# Mutations in a minibinder designed against a prefoldin beta-like protein

A tyrosine on an exposed β-strand marked the site chosen on the target, a prefoldin beta-like protein. Leucines lay close by, and the neighbouring helices presented both hydrophobic and charged side chains. All structures and effects on binding described here were computed, and none was measured.

Target sequence: MADQRAHMQSLTDEYQGLQTELTTLISARQKLESQQQENASVKKEFKDLDDDAKIYKLVGPVLLKQETSEAKSTVEGRLEYIEKEIKRIEESIKGIQEKSEGKKMQIMQLQNQMQPAQP

Starting binder, 75 residues: SEERLEELRRRAREAAEEVAREFGEDASNVEAVVRILDPDRPEGIEVIIRAKDEEMRARIVREVARVIVEWRASQ

In silico complex, binder last:
Amino acid sequence: MADQRAHMQSLTDEYQGLQTELTTLISARQKLESQQQENASVKKEFKDLDDDAKIYKLVGPVLLKQETSEAKSTVEGRLEYIEKEIKRIEESIKGIQEKSEGKKMQIMQLQNQMQPAQP
Amino acid sequence: SEERLEELRRRAREAAEEVAREFGEDASNVEAVVRILDPDRPEGIEVIIRAKDEEMRARIVREVARVIVEWRASQ
């Protein structure tokens, strides 16, 4: 009886921890997706720059002119990094969802074992 | 923070337009677009400045840089 209740509390704590971790990962994915959208928009904009448009990067208190080819390469590298990070986070989310479902099933099974029979 | 970013973008655009007026140009002939590519890095701020006149563009560059520095200092 005491061991069953301690086990139930342990499973419930683990399930809650998985839900918290899941929320953190979903929030992190959303931030990366926002950055991905911004960098993708910039990459598209760089493709159509005319001669009157120049790219500048803030270095300290000064905007320094940046070569268009270097700016493109930087954005492309950031997009590759962001895509890999999103895929890694999605794999983690899937793993946590699977663990969470397993704990939920164990909790339900233990609850059924602890229910008294009805007259 | 989105509200702060919109304020930065507005101030940069206004700075470019004011320079255009000082040069006798229509505001539609200039553009200053601020982009945050990486909010965690000081070098993650980029600006696209469009102007046909190189002297006017150089002036816009200086004014927009000042706007960004002031914006960062207000955090």

In the starting model, the binder's second strand paired with the target strand, with backbone hydrogen bonds joining binder I45, V47, I49 and A51 to target L58, Y56, K54 and D52, respectively. The binder's second helix covered target Y56 and L63, while its first strand and the following loop faced the target helices. Each mutant was made from, and compared with, the parent sequence, meaning the best design up to that point.

## The paired strand and its surroundings

The combination of R35Q, I45L, R50K and R57Y was likely a large setback for predicted binding. On the first strand, binder R35 had formed salt bridges with target E38 and E45 and a hydrogen bond to S41, whereas glutamine kept only the contact with target V42. Binder L45 preserved the strand pairing, K50 gained a salt bridge to target D50, and Y57, in the second helix, bonded to the backbone of target D52. Losing the charge at position 35 may have contributed, but no mutation was tested alone.

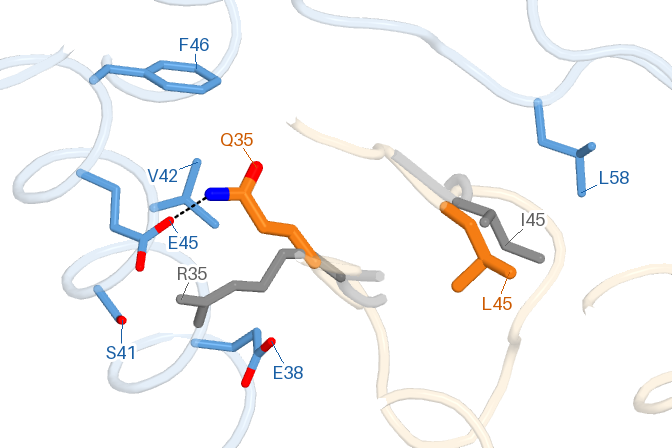
R35Q and I45L near target E38, S41, V42, E45 and L58, with old side chains in gray, new ones in orange and target residues in blue. These views use one predicted model apiece and draw its polar contacts as dashes; some don't hold up in repeat predictions, and the text doesn't count them.

K52L seemed to diminish predicted affinity. Binder K52, in the loop after the second strand, had rested against target D52, but leucine found no lasting partner. Some contacts with target S41 and R78 also disappeared. A positive, polar side chain probably suited this acidic target loop better than a hydrophobic one.

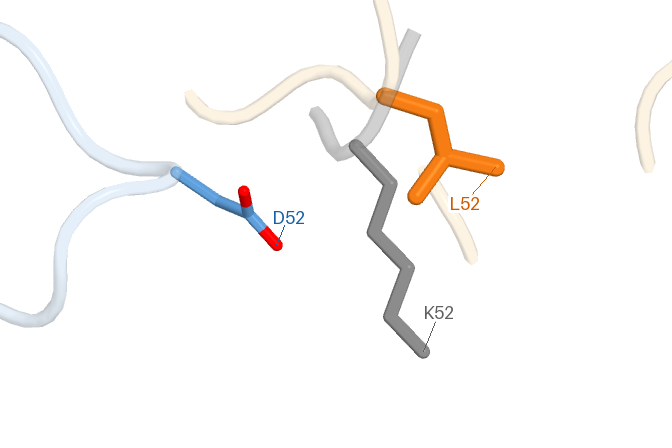
K52L beside target D52.

Scoring I48E suggested poorer predicted binding to the target. From the second strand, binder I48 had reached a largely hydrophobic patch formed by target F46, L49 and the side chain of E45. Glutamate instead lay against target A53 and I55, with its charge close to that of E45. Lost hydrophobic packing and charge repulsion were both plausible causes.

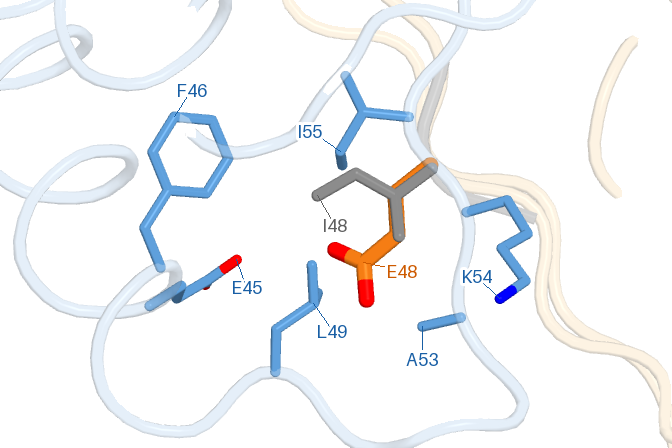
I48E among target E45, F46, L49, A53 and I55.

Modelled binding of the target after A51Q remained comparable, and the mutation was not kept. Just beyond the binder's second strand, alanine and glutamine made the same backbone hydrogen bond with target D52. That bond needed no particular side chain, which may explain the tolerance.

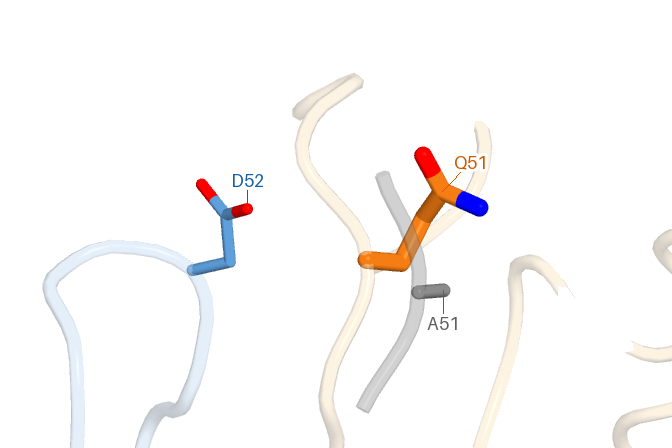
A51Q next to target D52.

E43F was likely a wash for predicted binding. Binder E43, in the loop between the strands, had leaned on target K57, whereas phenylalanine made no persistent contact. The salt bridge to target R78 passed from binder D38 to E46. The original contact apparently mattered little, and the ring added nothing in its place.

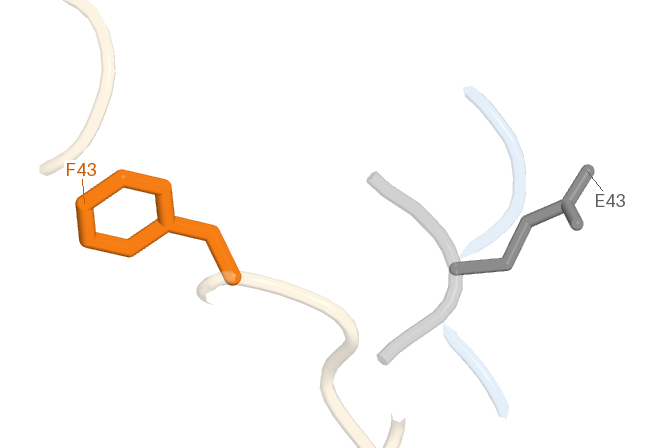
E43F, with the old binder laid onto the new pose and no target residue near enough to draw.

I49W seemed to diminish predicted affinity severely. Binder I49 had bonded to the backbone of target K54 and set its side chain against Y56. With tryptophan, the binder could no longer be placed reliably on the target. The indole may have been too bulky to fit beside target Y56 without disturbing the paired strands.

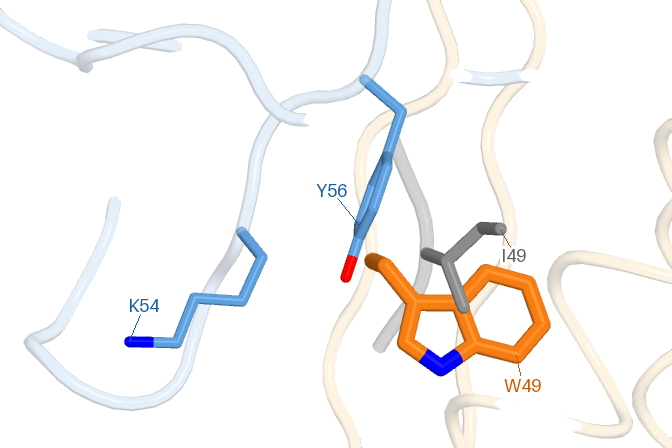
I49W with target K54 and Y56.

## The connecting loop and the face toward target L63

Scoring L37H, E43L, E46D and V47I together suggested weaker predicted binding. In the binder loop, H37 kept the backbone bond to target N39 and engaged R78, but gave up leucine's packing against N39 and V42, while L43 lost touch with target K57. On the strand, binder D46 met target F46, and I47 reproduced valine's contacts. Elsewhere, binder R35 no longer engaged target E38 or V42, and the side chain of binder I45 came away from target L58. Thinner hydrophobic coverage may explain the result, though it could not be traced to one mutation.

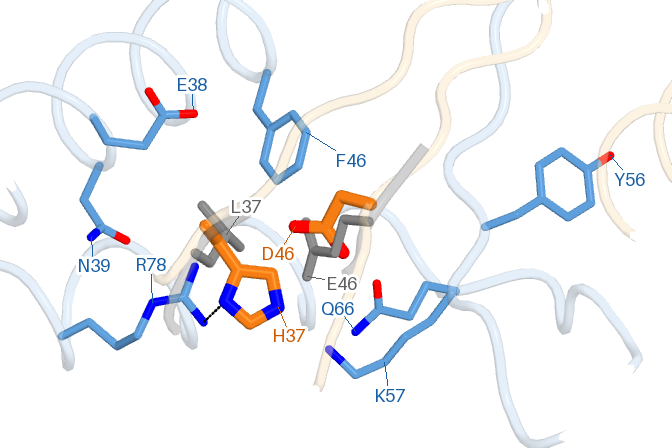
L37H and E46D near target E38, N39, F46, K57 and R78.

Computed binding after R35Y, G44L, V47A and V61A improved, and this mutant replaced the starting design as the parent sequence. Binder Y35 lay against target V42 without arginine's salt bridges, and L44 brought a loop side chain to the edge of target R78. Binder A47 kept both the backbone pairing with target Y56 and the contact with L63, while A61, in the second helix, touched Y56 but no longer L63.

That helix also gained contacts, as binder E54 formed a salt bridge with target K65, R57 bonded to the backbone of target D52, and I68 reached target L63. The smaller side chains may have let the helix settle differently, but the individual contributions were not resolved. The salt bridges of binder R35 were evidently dispensable in this combination.

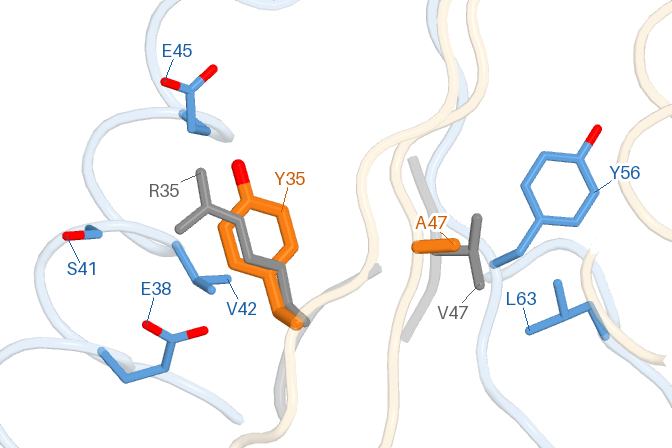
R35Y and V47A with target E38, V42, E45, Y56 and L63.

Combining P42E, A47V, A61L and A65E was likely neutral for predicted binding, so the parent sequence was retained. Binder E42, in the loop, stayed clear of the target, and V47 matched alanine's contacts. In the second helix, L61 reached target L63 as well as Y56, and E65 bonded to the L63 backbone. Salt bridges to target K31, D50 and K65 were lost, perhaps offsetting these gains. Alanine was thus not strictly required at binder position 47 or 61.

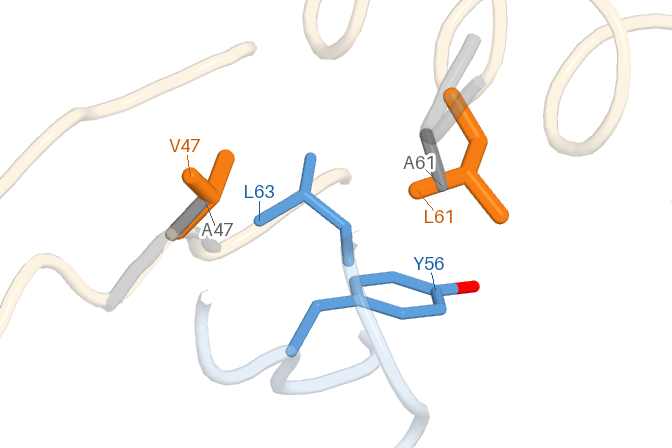
A47V and A61L beside target Y56 and L63.

## The binder's first strand and first helix

V33T seemed to leave predicted affinity intact. Neither valine nor threonine at this first-strand position made sustained contact with the target, consistent with the lack of effect from a polar group of similar size.

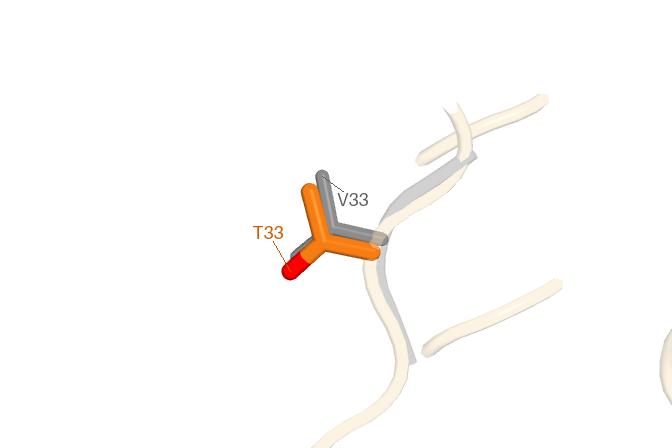
V33T, with no target residue close enough to be shown.

Scoring R9K suggested unchanged binding in the model. Binder R9, in the first helix, had formed a salt bridge with target E38, which lysine only grazed. Either that bridge contributed little, or a new one between binder E46 and target R78 compensated.

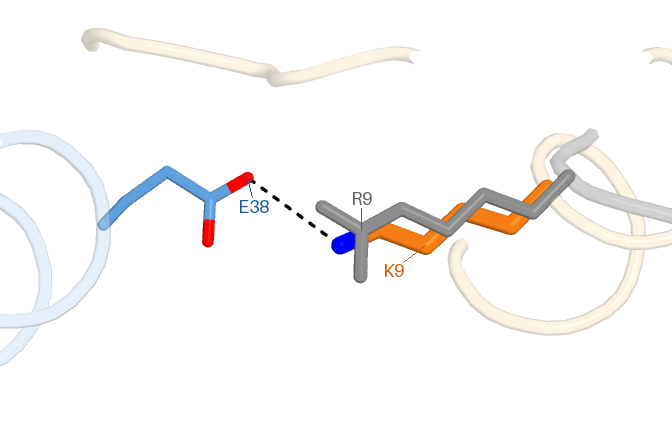
R9K near target E38.

Predicted binding after Y35H remained comparable. Histidine kept the binder's contact with target V42 and added hydrogen bonds to target E38 and E45. Such bonds compete with water at a protein surface, which may be why they brought no clear gain over tyrosine. Like V33T and R9K, this mutation was not carried forward.

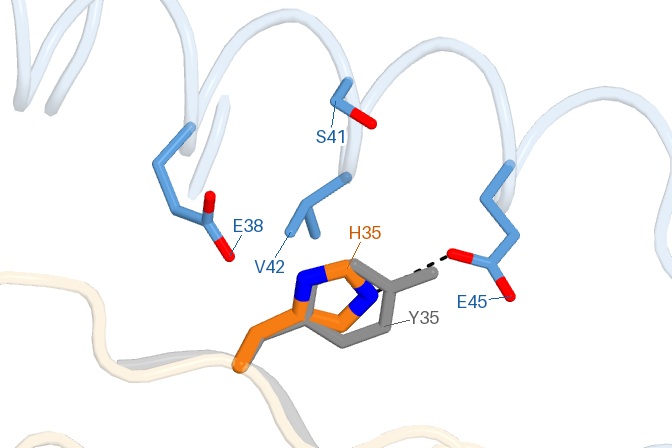
Y35H among target E38, S41, V42 and E45.

## Around target Y56

The mutant carrying A47K, R50Q, A51E and A58S was likely a major setback for predicted binding. In the parent sequence, binder A47 and A51 had paired with the target backbone, R50 had formed a salt bridge with target D50, and A58, in the second helix, had brushed target Y56. The mutant gave no dependable bound arrangement, so its contacts could not be read. A lysine buried against target L63, or a more negative surface facing target D50 and D52, could each have been responsible.

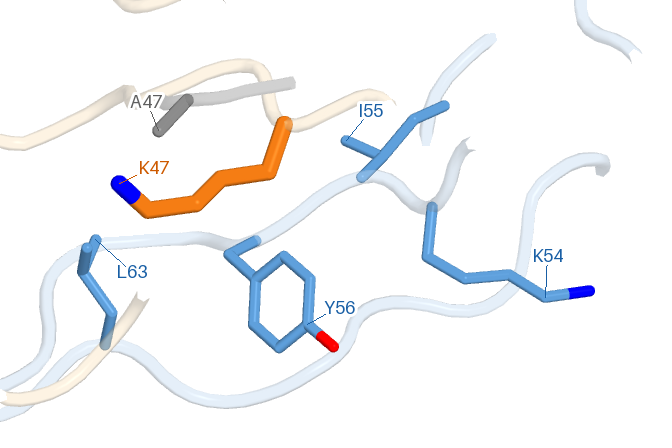
A47K, with the mutant laid onto the earlier design's pose, near target K54, I55, Y56 and L63.

A47E alone seemed to reduce modelled affinity. Glutamate preserved the binder's backbone pairing with target Y56 and still lay against L63, although binder R57 lost its bond to target D52. Because the strand stayed paired, the cost probably came from placing a charge in a hydrophobic site that had accommodated alanine and valine.

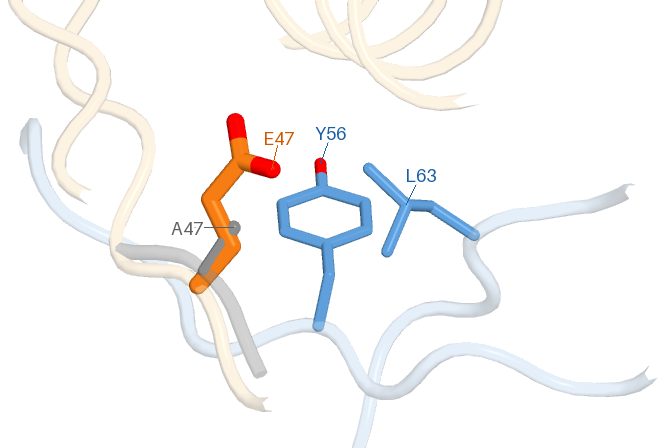
A47E beside target Y56 and L63.

## Strand and loop residues facing the target helices

Scoring L37I suggested no change in predicted binding. Leucine in this binder loop had made a backbone hydrogen bond to target N39 and touched R78, whereas isoleucine simply rested against N39. Binder Y35 and I36 picked up contacts with target E38, so the segment may have exchanged one set of interactions for another of similar value.

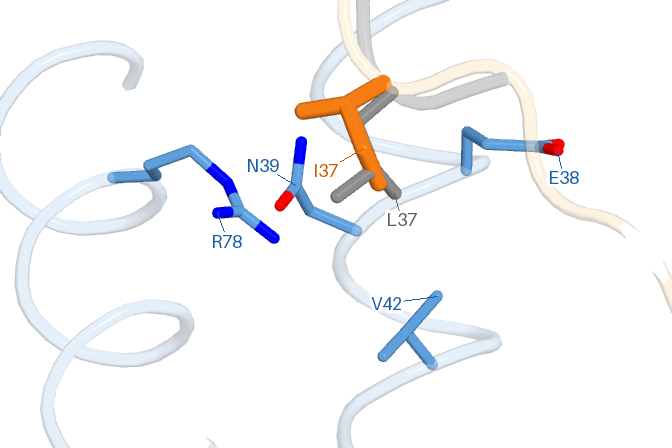
L37I with target E38, N39, V42 and R78.

Computed binding after D38N stayed about the same. Binder D38, in the same loop, had hydrogen-bonded to target Q35, and asparagine remained against that residue without the bond. Binder E46 gained a salt bridge to target R78. The negative charge at position 38 appeared unnecessary in this parent sequence.

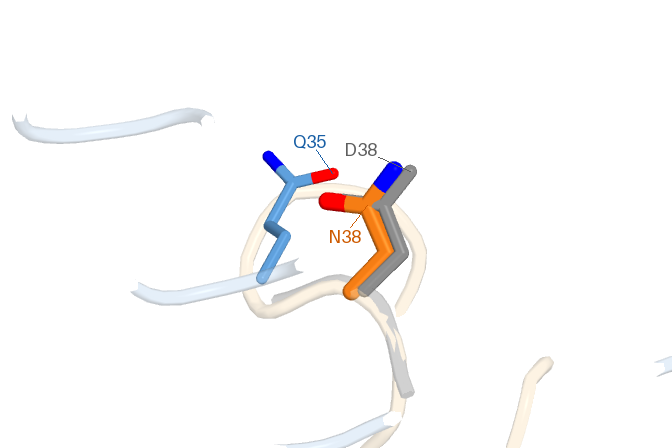
D38N next to target Q35.

I36H was likely a wash in the predictions. At this first-strand position, isoleucine had made only glancing contact with target E38, and histidine formed a backbone hydrogen bond to it. The contacts did not explain why this brought no benefit. L37I, D38N and I36H were all left out of the parent sequence.

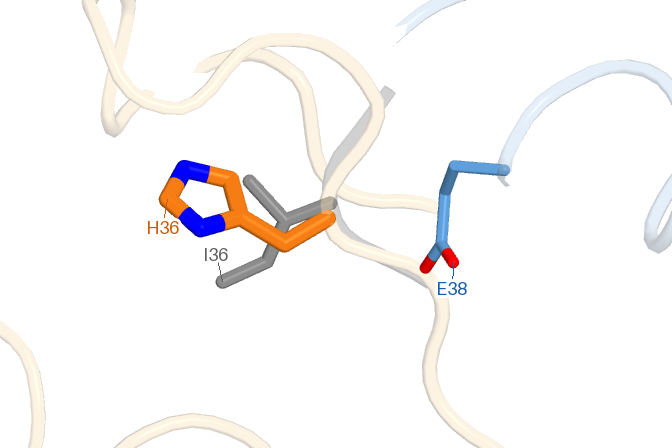
I36H beside target E38.

E46L seemed to enhance predicted affinity and was carried forward. Binder E46, on the second strand, had sat loosely among target V42, F46, I55, Y56, K57, Q66 and R78 without engaging any of them firmly. Leucine packed against target K57, while binder I36 gained a backbone bond to target E38 and binder D38 formed a salt bridge with target R78. A nonpolar side chain probably suited this partly hydrophobic recess, including the aliphatic stem of K57, better than a carboxylate without a firm partner.

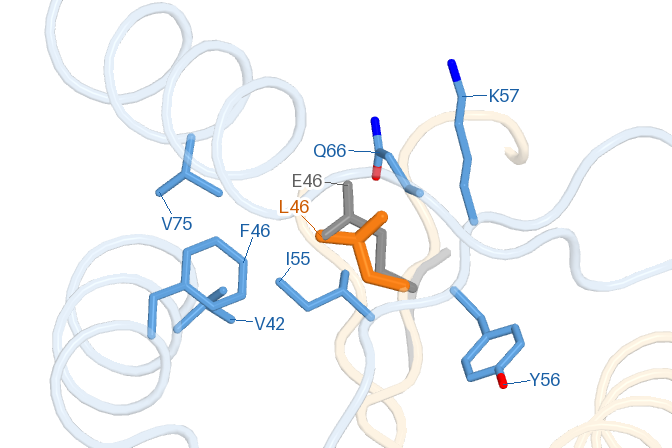
E46L among target V42, F46, I55, Y56, K57, Q66 and V75.

## The whole interface

The best design overall carried R35Y, G44L, E46L, V47A and V61A, and its predicted binding was far better than that of the starting design.

Final sequence: SEERLEELRRRAREAAEEVAREFGEDASNVEAVVYILDPDRPELILAIIRAKDEEMRARIAREVARVIVEWRASQ

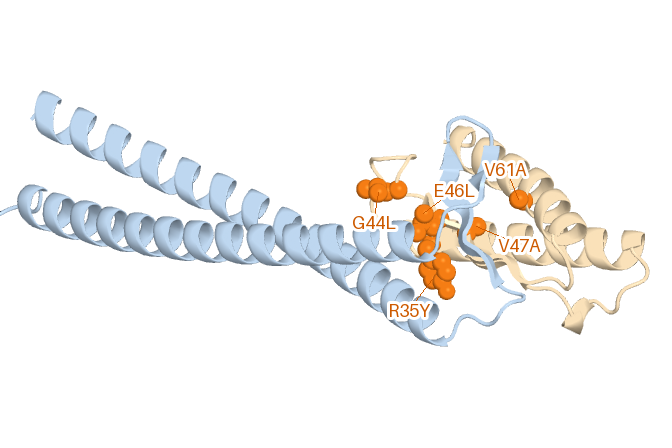
The final complex, with the target in pale blue, the binder in pale orange and the side chains that differ from the start as orange spheres.

The predictions favoured a binder that extended the target's sheet, with positions 45, 47, 49 and 51 pairing with the backbone of target L58, Y56, K54 and D52. Along that strand they favoured nonpolar side chains of modest size: leucine at 46 against target K57, alanine or valine at 47 against L63, isoleucine at 48 against F46 and L49, and isoleucine at 49 against Y56. Binder helix positions 61, 64, 65, 68 and 69 completed the hydrophobic cover over target Y56, P61, V62 and L63.

The side facing the target helices was more permissive. Tyrosine or histidine served at binder position 35 over target V42, as did leucine or isoleucine at 37, and extra hydrogen bonds in this region brought no predicted gain. The predictions argued against glutamate at binder position 47 or 48, against leucine in place of lysine at 52 beside the acidic target loop and, most strongly among single mutations, against tryptophan at 49.